The starting design is a nanobody set against the alpha subunit of sulfopyruvate decarboxylase from Methanococcus maripaludis.

Target: MNASEAVYKAILDSGVDFVTSVPCANLKTVLNYLNDDKDIQHIPVTREEEGIGVCTGAYLGGRKTALLMQNSGLGNSINAIGSLVKVYKIPILIIISHRGDLKEKISAQIPMGQWTKKLLETVEIPYFSPKTPDEAYKLIKDASELSINMEYPVAILLDALYWEHDK

Starting design: QLQLVESGGGLVQAGGSMRLSCAASGSFDTIYMGWHRQAPGKQRELVAAIVGGVPIYDDSVKGRFTISRDNTKNTVYLQMNSLKVEDTAVYYCARAVSVDGKLQFYWGQGTQVTVSS

Structure prediction before any mutation:
Amino acid sequence: MNASEAVYKAILDSGVDFVTSVPCANLKTVLNYLNDDKDIQHIPVTREEEGIGVCTGAYLGGRKTALLMQNSGLGNSINAIGSLVKVYKIPILIIISHRGDLKEKISAQIPMGQWTKKLLETVEIPYFSPKTPDEAYKLIKDASELSINMEYPVAILLDALYWEHDK
Amino acid sequence: QLQLVESGGGLVQAGGSMRLSCAASGSFDTIYMGWHRQAPGKQRELVAAIVGGVPIYDDSVKGRFTISRDNTKNTVYLQMNSLKVEDTAVYYCARAVSVDGKLQFYWGQGTQVTVSS
Repeated sequence: MNASEAVYKAILDSGVDFVTSVPCANLKTVLNYLNDDKDIQHIPVTREEEGIGVCTGAYLGGRKTALLMQNSGLGNSINAIGSLVKVYKIPILIIISHRGDLKEKISAQIPMGQWTKKLLETVEIPYFSPKTPDEAYKLIKDASELSINMEYPVAILLDALYWEHDK
Repeated sequence: QLQLVESGGGLVQAGGSMRLSCAASGSFDTIYMGWHRQAPGKQRELVAAIVGGVPIYDDSVKGRFTISRDNTKNTVYLQMNSLKVEDTAVYYCARAVSVDGKLQFYWGQGTQVTVSS
């Protein structure tokens, strides 16, 4: 499996049936797979905090949810994570394309790239950083199950080295 | 078979302290170790956990409880300070490991913590 196939298959095999997203370059292929899958409802949103709110409503309606976003969206999601997700104990799998850390060439991406893990730690969101497609397949499935059992958000960080496995 | 051995519960006065420990048998890649509790008439709820090396806490215990892990003994600890009557519950240790590509949760038998006023 390449990088995008592993992410898509892990979402499917986790039983996730409701996905919100804010598009970004690294997620493009995964989002195309989700759009073509008749068993997954995919709702693109304009802001990541909206994706959290929509996933919360879908979870309360009996769905298993994920949000796909770039790490820059963490900044507009902090309040929704704290005030909605953590307070009301909402499971959500958050798959984050992590720009601005390793191999970043665009200076405007660097501050948030360096802050991403610290922000997750500050708001107490557990995360895993798989480096290969096989690791991502396993850890995304594990993170989805952990989120349900903990009634708590769990994040997956996919950095530039991970996306090199897209060929 | 993987087993969890809990210790440390009992009776304590409000404002007091108590330490729970949970030793896990076997050598496995553990991605989750934590404590859940169930008060009378309530559902089991997360208290504190270590997930991928990140400690997390329910808001009701934050600042009062501290979770820690001794990787050499495969043991997780819950230090409970400034205990309140509302902390009275059966406390369960939980461990999640990935076995043959599936995440499996293992639970202790529980230990009673009773906080008297």

Numbering runs sequentially along each chain rather than by an antibody scheme. All structures and binding effects are computed, not measured.

Binder residues I31 and Y32 (CDR1) and V51 and I56 (CDR2) cover a largely hydrophobic target patch formed by P126, F128, L146, M150 and Y152. From CDR3, L103 and F105 lie along the target helix that runs through D142 and N149. Binder E45 and D58 form salt bridges with target K89, and binder K62 with target E124. Each trial modifies the incumbent, the best design so far.

## Trial 1: G52Y, P55H and L103R

Binder G52 and P55 only graze target F128 and E124, respectively, while binder L103 rests against target D142, E145 and L146. Together the changes are predicted to weaken binding greatly. No reliable pose emerges, and the loss cannot be assigned to any one change.

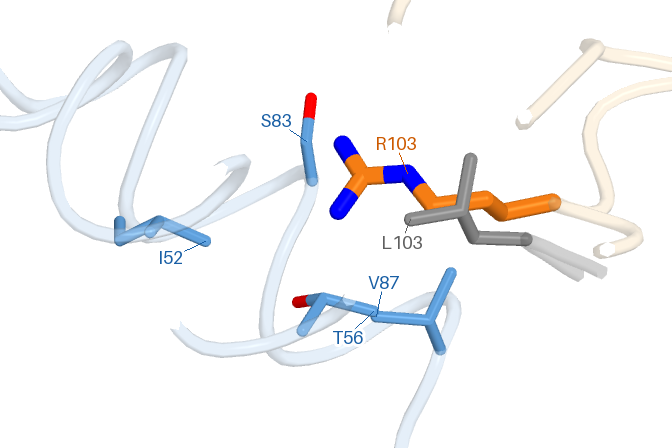
L103R near target I52, T56, S83 and V87, with the old binder laid onto the new pose (old side chain gray, new orange, target residues blue). Here and below, any dashes link polar atoms that lie close in one sampled model; the discussion ignores those that don't recur across predictions.

## Trial 2: F105Q

Glutamine replaces a ring that lies against target L146 and N149. Predicted binding becomes far weaker. The binder cannot be placed with confidence, perhaps because a flexible, polar amide covers the target's leucine poorly.

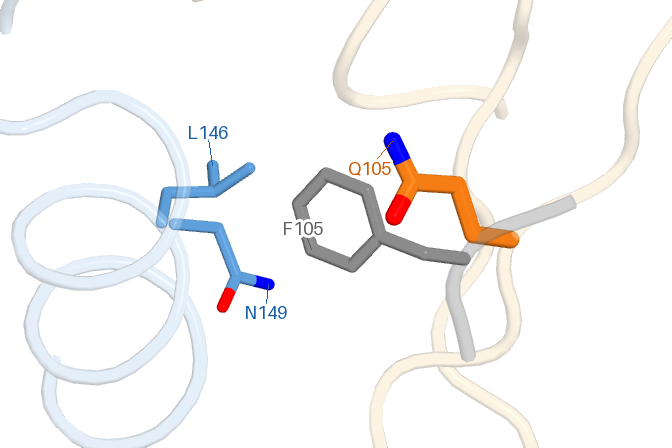
F105Q beside target L146 and N149.

## Trial 3: V51W

Binder V51 nestles among target P126, F128 and M150. Tryptophan here is predicted to weaken binding. It leaves target F128 and reaches L146, S147 and Y152, while both salt bridges to target K89 disappear. The bulky ring probably shifts the binder, gaining local contacts at the expense of distant ones.

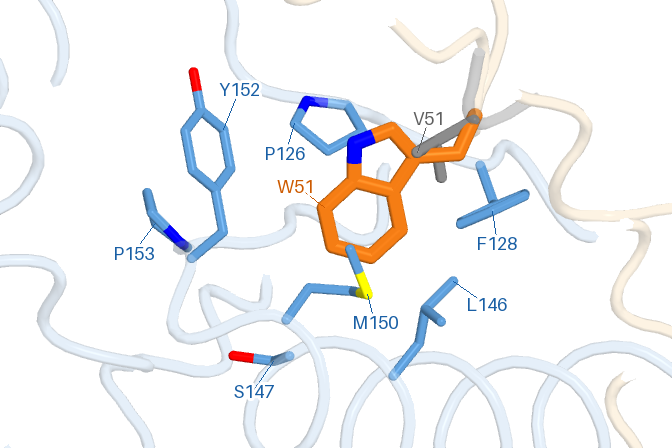
V51W among target P126, F128, L146, S147, M150 and Y152.

## Trial 4: I56K

Binder I56 contacts target E124, M150 and Y152. With lysine, computed binding weakens sharply, and no dependable pose remains. Although target E124 offers an opposite charge, the likely problem is burying a charged group in otherwise hydrophobic surroundings.

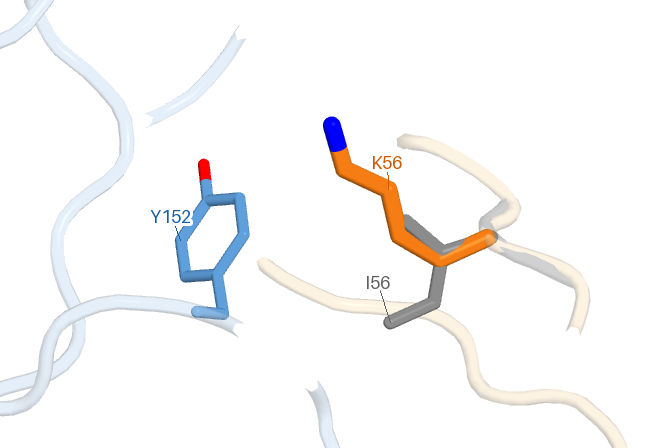
I56K near target Y152, with the old binder laid onto the new pose.

## Trial 5: F105T

Threonine takes the place of the ring on target L146 and N149. This is predicted to weaken binding greatly. The short side chain only brushes target N149, and binder D58 loses its salt bridge to target K89. Threonine seems too small to cover this part of the helix.

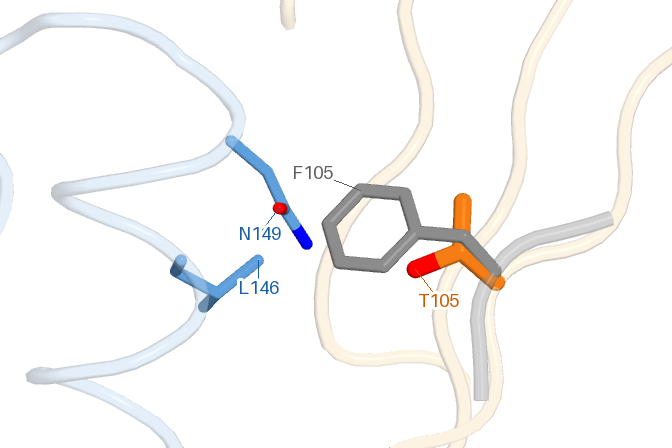
F105T with target L146 and N149.

## Trial 6: I31L

Binder I31 touches target F128, D142 and L146. Its isomer leucine is predicted to strengthen binding slightly, and this variant becomes the incumbent. Leucine keeps target F128 and D142 but gives up L146, while binder V54 settles onto target P126. Moving the side chain's branch point may allow a marginally better fit.

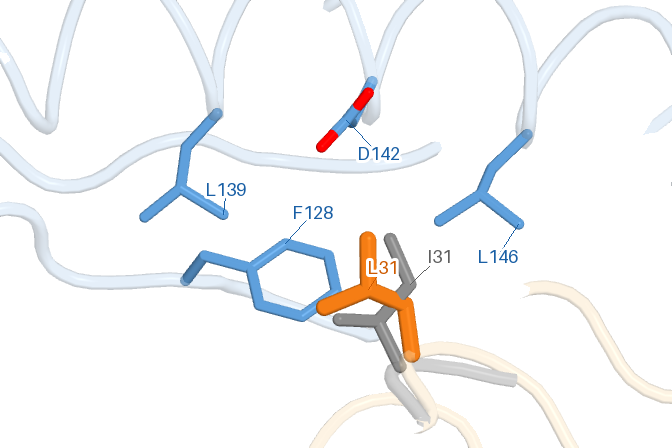
I31L among target F128, L139, D142 and L146.

## Trial 7: I56K

With binder L31 in place, I56 lies against target E124 and Y152. Lysine is again predicted to weaken binding severely. The pose is once more uncertain, which suggests that the site's intolerance of lysine holds in both backgrounds.

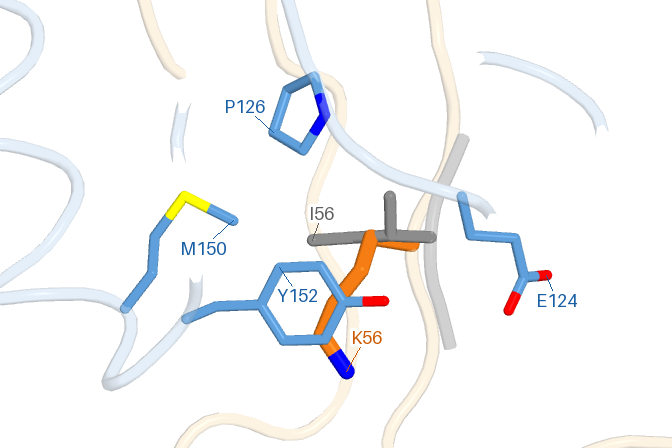
I56K with target E124, P126, M150 and Y152.

## Trial 8: V51L

Leucine adds one carbon to the valine lodged against target P126, F128 and M150. The prediction is weaker binding. Leucine retains those partners and adds target L146, but binder V54 moves from target P126 to E124. As with tryptophan, extra volume appears to displace the surrounding loop.

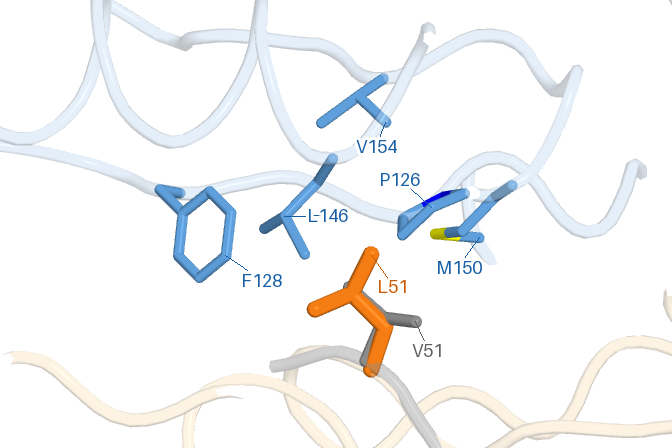
V51L among target P126, F128, L146, M150 and V154.

## Trial 9: I56V

Valine trims one carbon from the isoleucine touching target E124 and Y152. Predicted binding is essentially unchanged, so the incumbent stays. The valine contacts target P126 and Y152. Set beside the lysine results, this suggests that hydrophobic character matters more here than exact length.

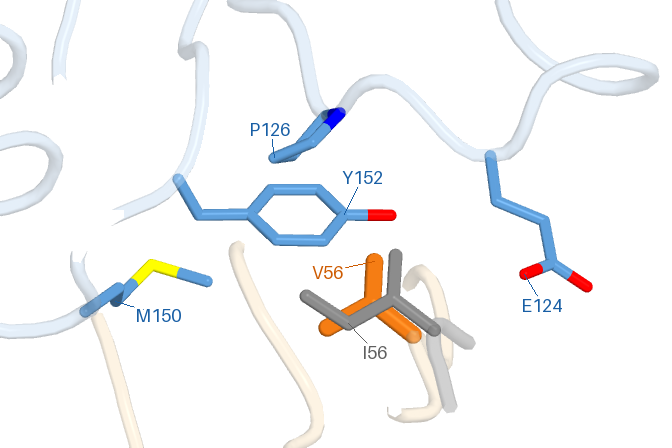
I56V near target E124, P126, M150 and Y152.

## Trial 10: F28Y, V54L and S98Y

Binder F28 has no lasting target contact, V54 rests on target P126 and Y127, and binder S98 just reaches target D142. The combination is predicted to strengthen binding, and all three changes pass into the incumbent.

Binder Y28 still has no steady partner, and L54 lies against target E121 and E124. Binder Y98 presses against target K138 and D142 and hydrogen bonds to both. Tyrosine plausibly suits this charged spot by offering a broad ring and a polar tip, but the trial does not separate the three contributions.

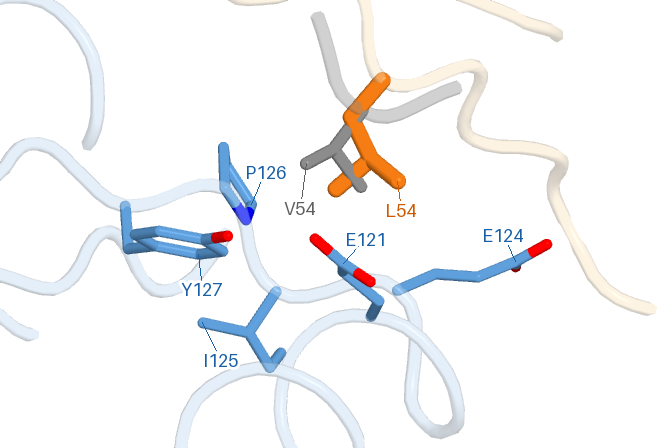
V54L beside target E121, E124, I125, P126 and Y127.

## Trial 11: Y57K

Binder Y57 makes only glancing contact with target E124. Lysine leaves computed binding about level and is not kept. The position now hydrogen bonds to target E124 through its backbone, which needs no particular side chain. Losses elsewhere, including the salt bridge from binder D58 to target K89, may offset any gain.

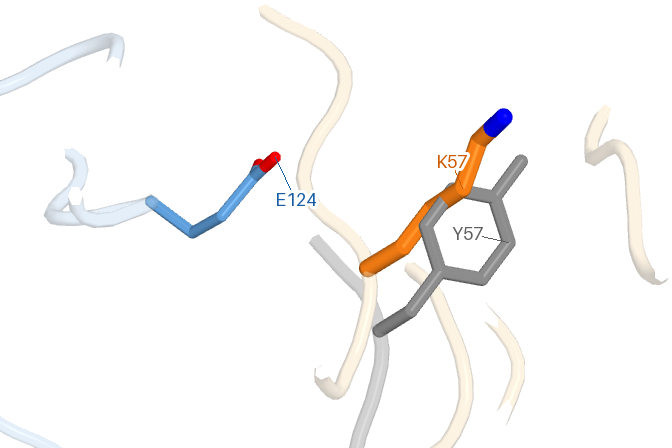
Y57K next to target E124.

## Trial 12: Y32G, L54V and Y98S

Binder Y32 covers target L146 and M150, binder L54 meets target E121 and E124, and binder Y98 bonds to target K138 and D142. Shrinking all three is predicted to make little difference to binding, and the incumbent stands.

Binder G32 has no steady contact, but V54 touches target E121, E124, P126 and Y127, and binder S98 hydrogen bonds to target D142. Neither of the removed tyrosines seems indispensable, although opposing effects could be cancelling.

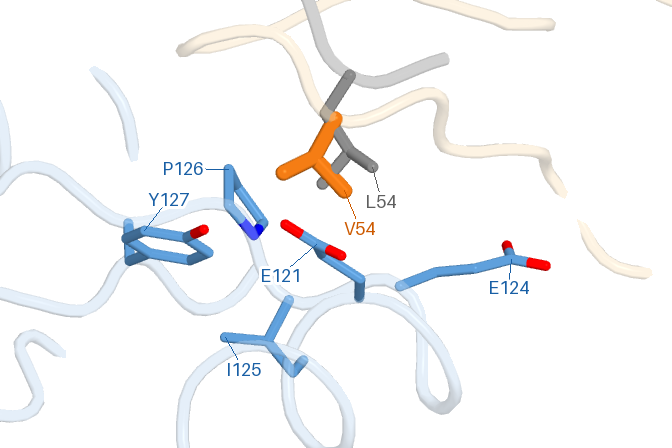
L54V with target E121, E124, I125, P126 and Y127.

## Trial 13: F105Y

Tyrosine adds a hydroxyl to a ring that now contacts target E145, L146 and N149. Modelled binding holds steady, so phenylalanine stays. The tyrosine preserves those contacts and hydrogen bonds to target N149 and the backbone of L146. The ring is probably what counts, with the new bonds perhaps only repaying the cost of removing water from the hydroxyl.

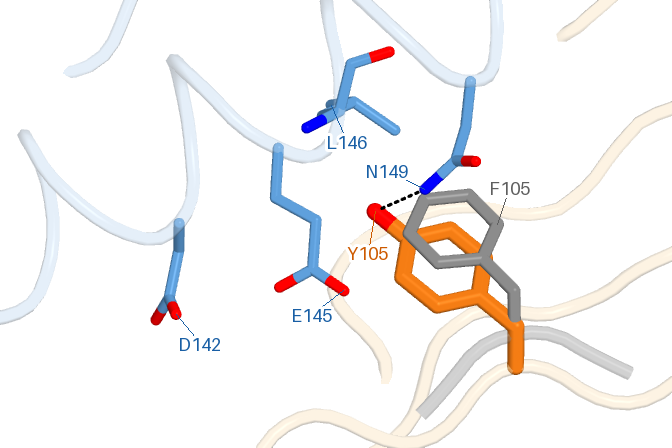
F105Y along target D142, E145, L146 and N149.

## Trial 14: G53E

Binder G53 has no persistent contact with the target. Glutamate is predicted to strengthen binding and joins the incumbent. It has no steady partner either, so direct contacts do not explain the result. Elsewhere, binder L31 gains target D142 and L146, and binder L54 gains target Y127, while binder V51 loses target M150 and binder D58 its salt bridge. Replacing a flexible glycine may favor a useful loop shape.

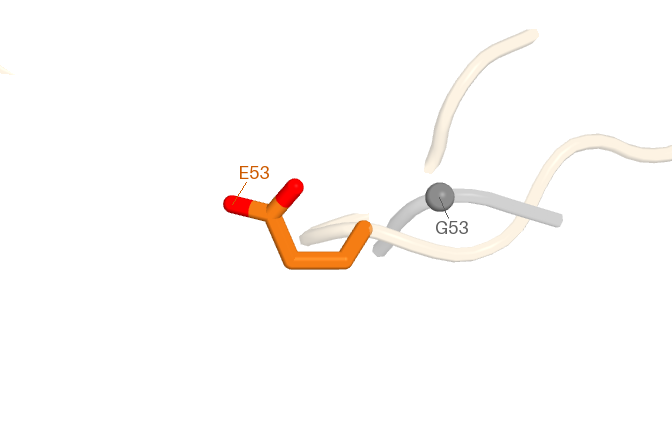
G53E, with no target residue close enough to be drawn.

## Trial 15: Y32V

The ring of binder Y32 spans target L146 and M150. With valine, predicted binding is much the same, and the change is not carried forward. Valine keeps only target L146, but binder V51 picks up target M150, so a neighbor may be compensating.

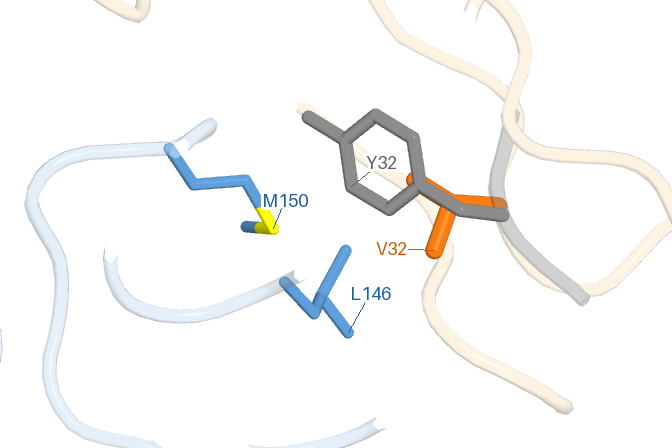
Y32V beside target L146 and M150.

## Trial 16: F105T

In the current incumbent, binder F105 sits on target L146 and N149. Threonine is predicted to weaken binding by a wide margin. It merely skims target E145 and N149, leaving the contact with L146 unmade. The gains accumulated elsewhere apparently cannot make up for the ring.

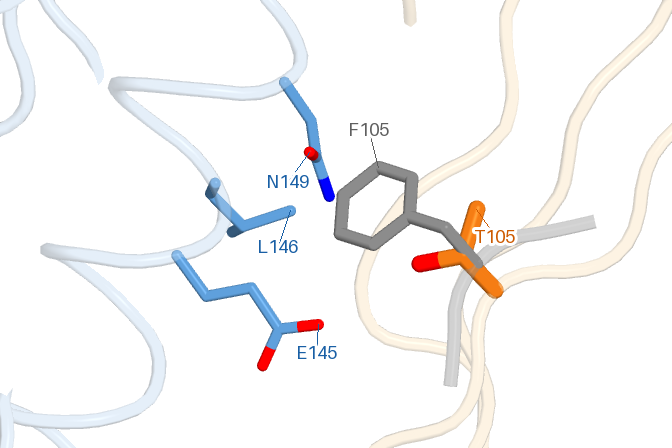
F105T near target E145, L146 and N149.

## What this target wants

The best design is the incumbent from trial 14, carrying F28Y, I31L, G53E, V54L and S98Y. Its modelled interface is confident, and it is predicted to bind far more strongly than the start.

Final design: QLQLVESGGGLVQAGGSMRLSCAASGSYDTLYMGWHRQAPGKQRELVAAIVGELPIYDDSVKGRFTISRDNTKNTVYLQMNSLKVEDTAVYYCARAVYVDGKLQFYWGQGTQVTVSS

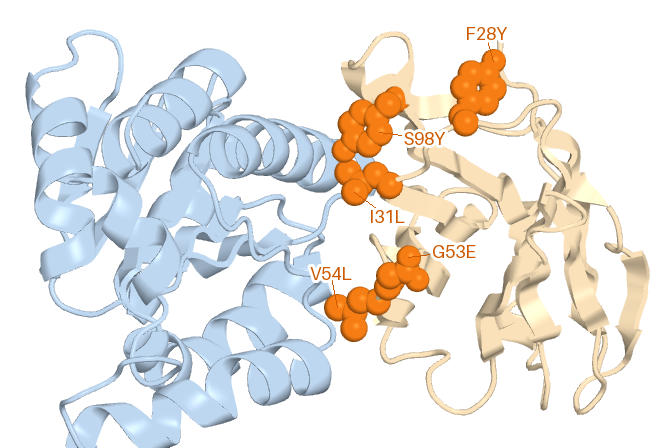
The whole final complex, with the target pale blue, the binder pale orange and side chains that differ from the start as orange spheres.

The predictions favor a well-fitted hydrophobic core at three binder positions. Position 105 calls for an aromatic ring, phenylalanine or tyrosine, against target L146 and N149. Position 56 suits isoleucine or valine beside target Y152. Position 51 does best, among the residues tried, with a compact valine on target P126 and F128.

Around that core, the predictions slightly prefer leucine at binder position 31 and tolerate substitutions at 32 and 57. They also favor binder E53 and, as a group, Y28, L54 and Y98. The final model has salt bridges from binder E45, D59 and K62 to target K89, K86 and E124, respectively, though no trial tests these directly.

The changes to avoid in the binder are glutamine or threonine at 105, lysine at 56, added bulk at 51, and the combination of G52Y, P55H and L103R. Extra contacts alone are a poor guide to predicted binding, because a side chain that gains them can cost the binder others elsewhere.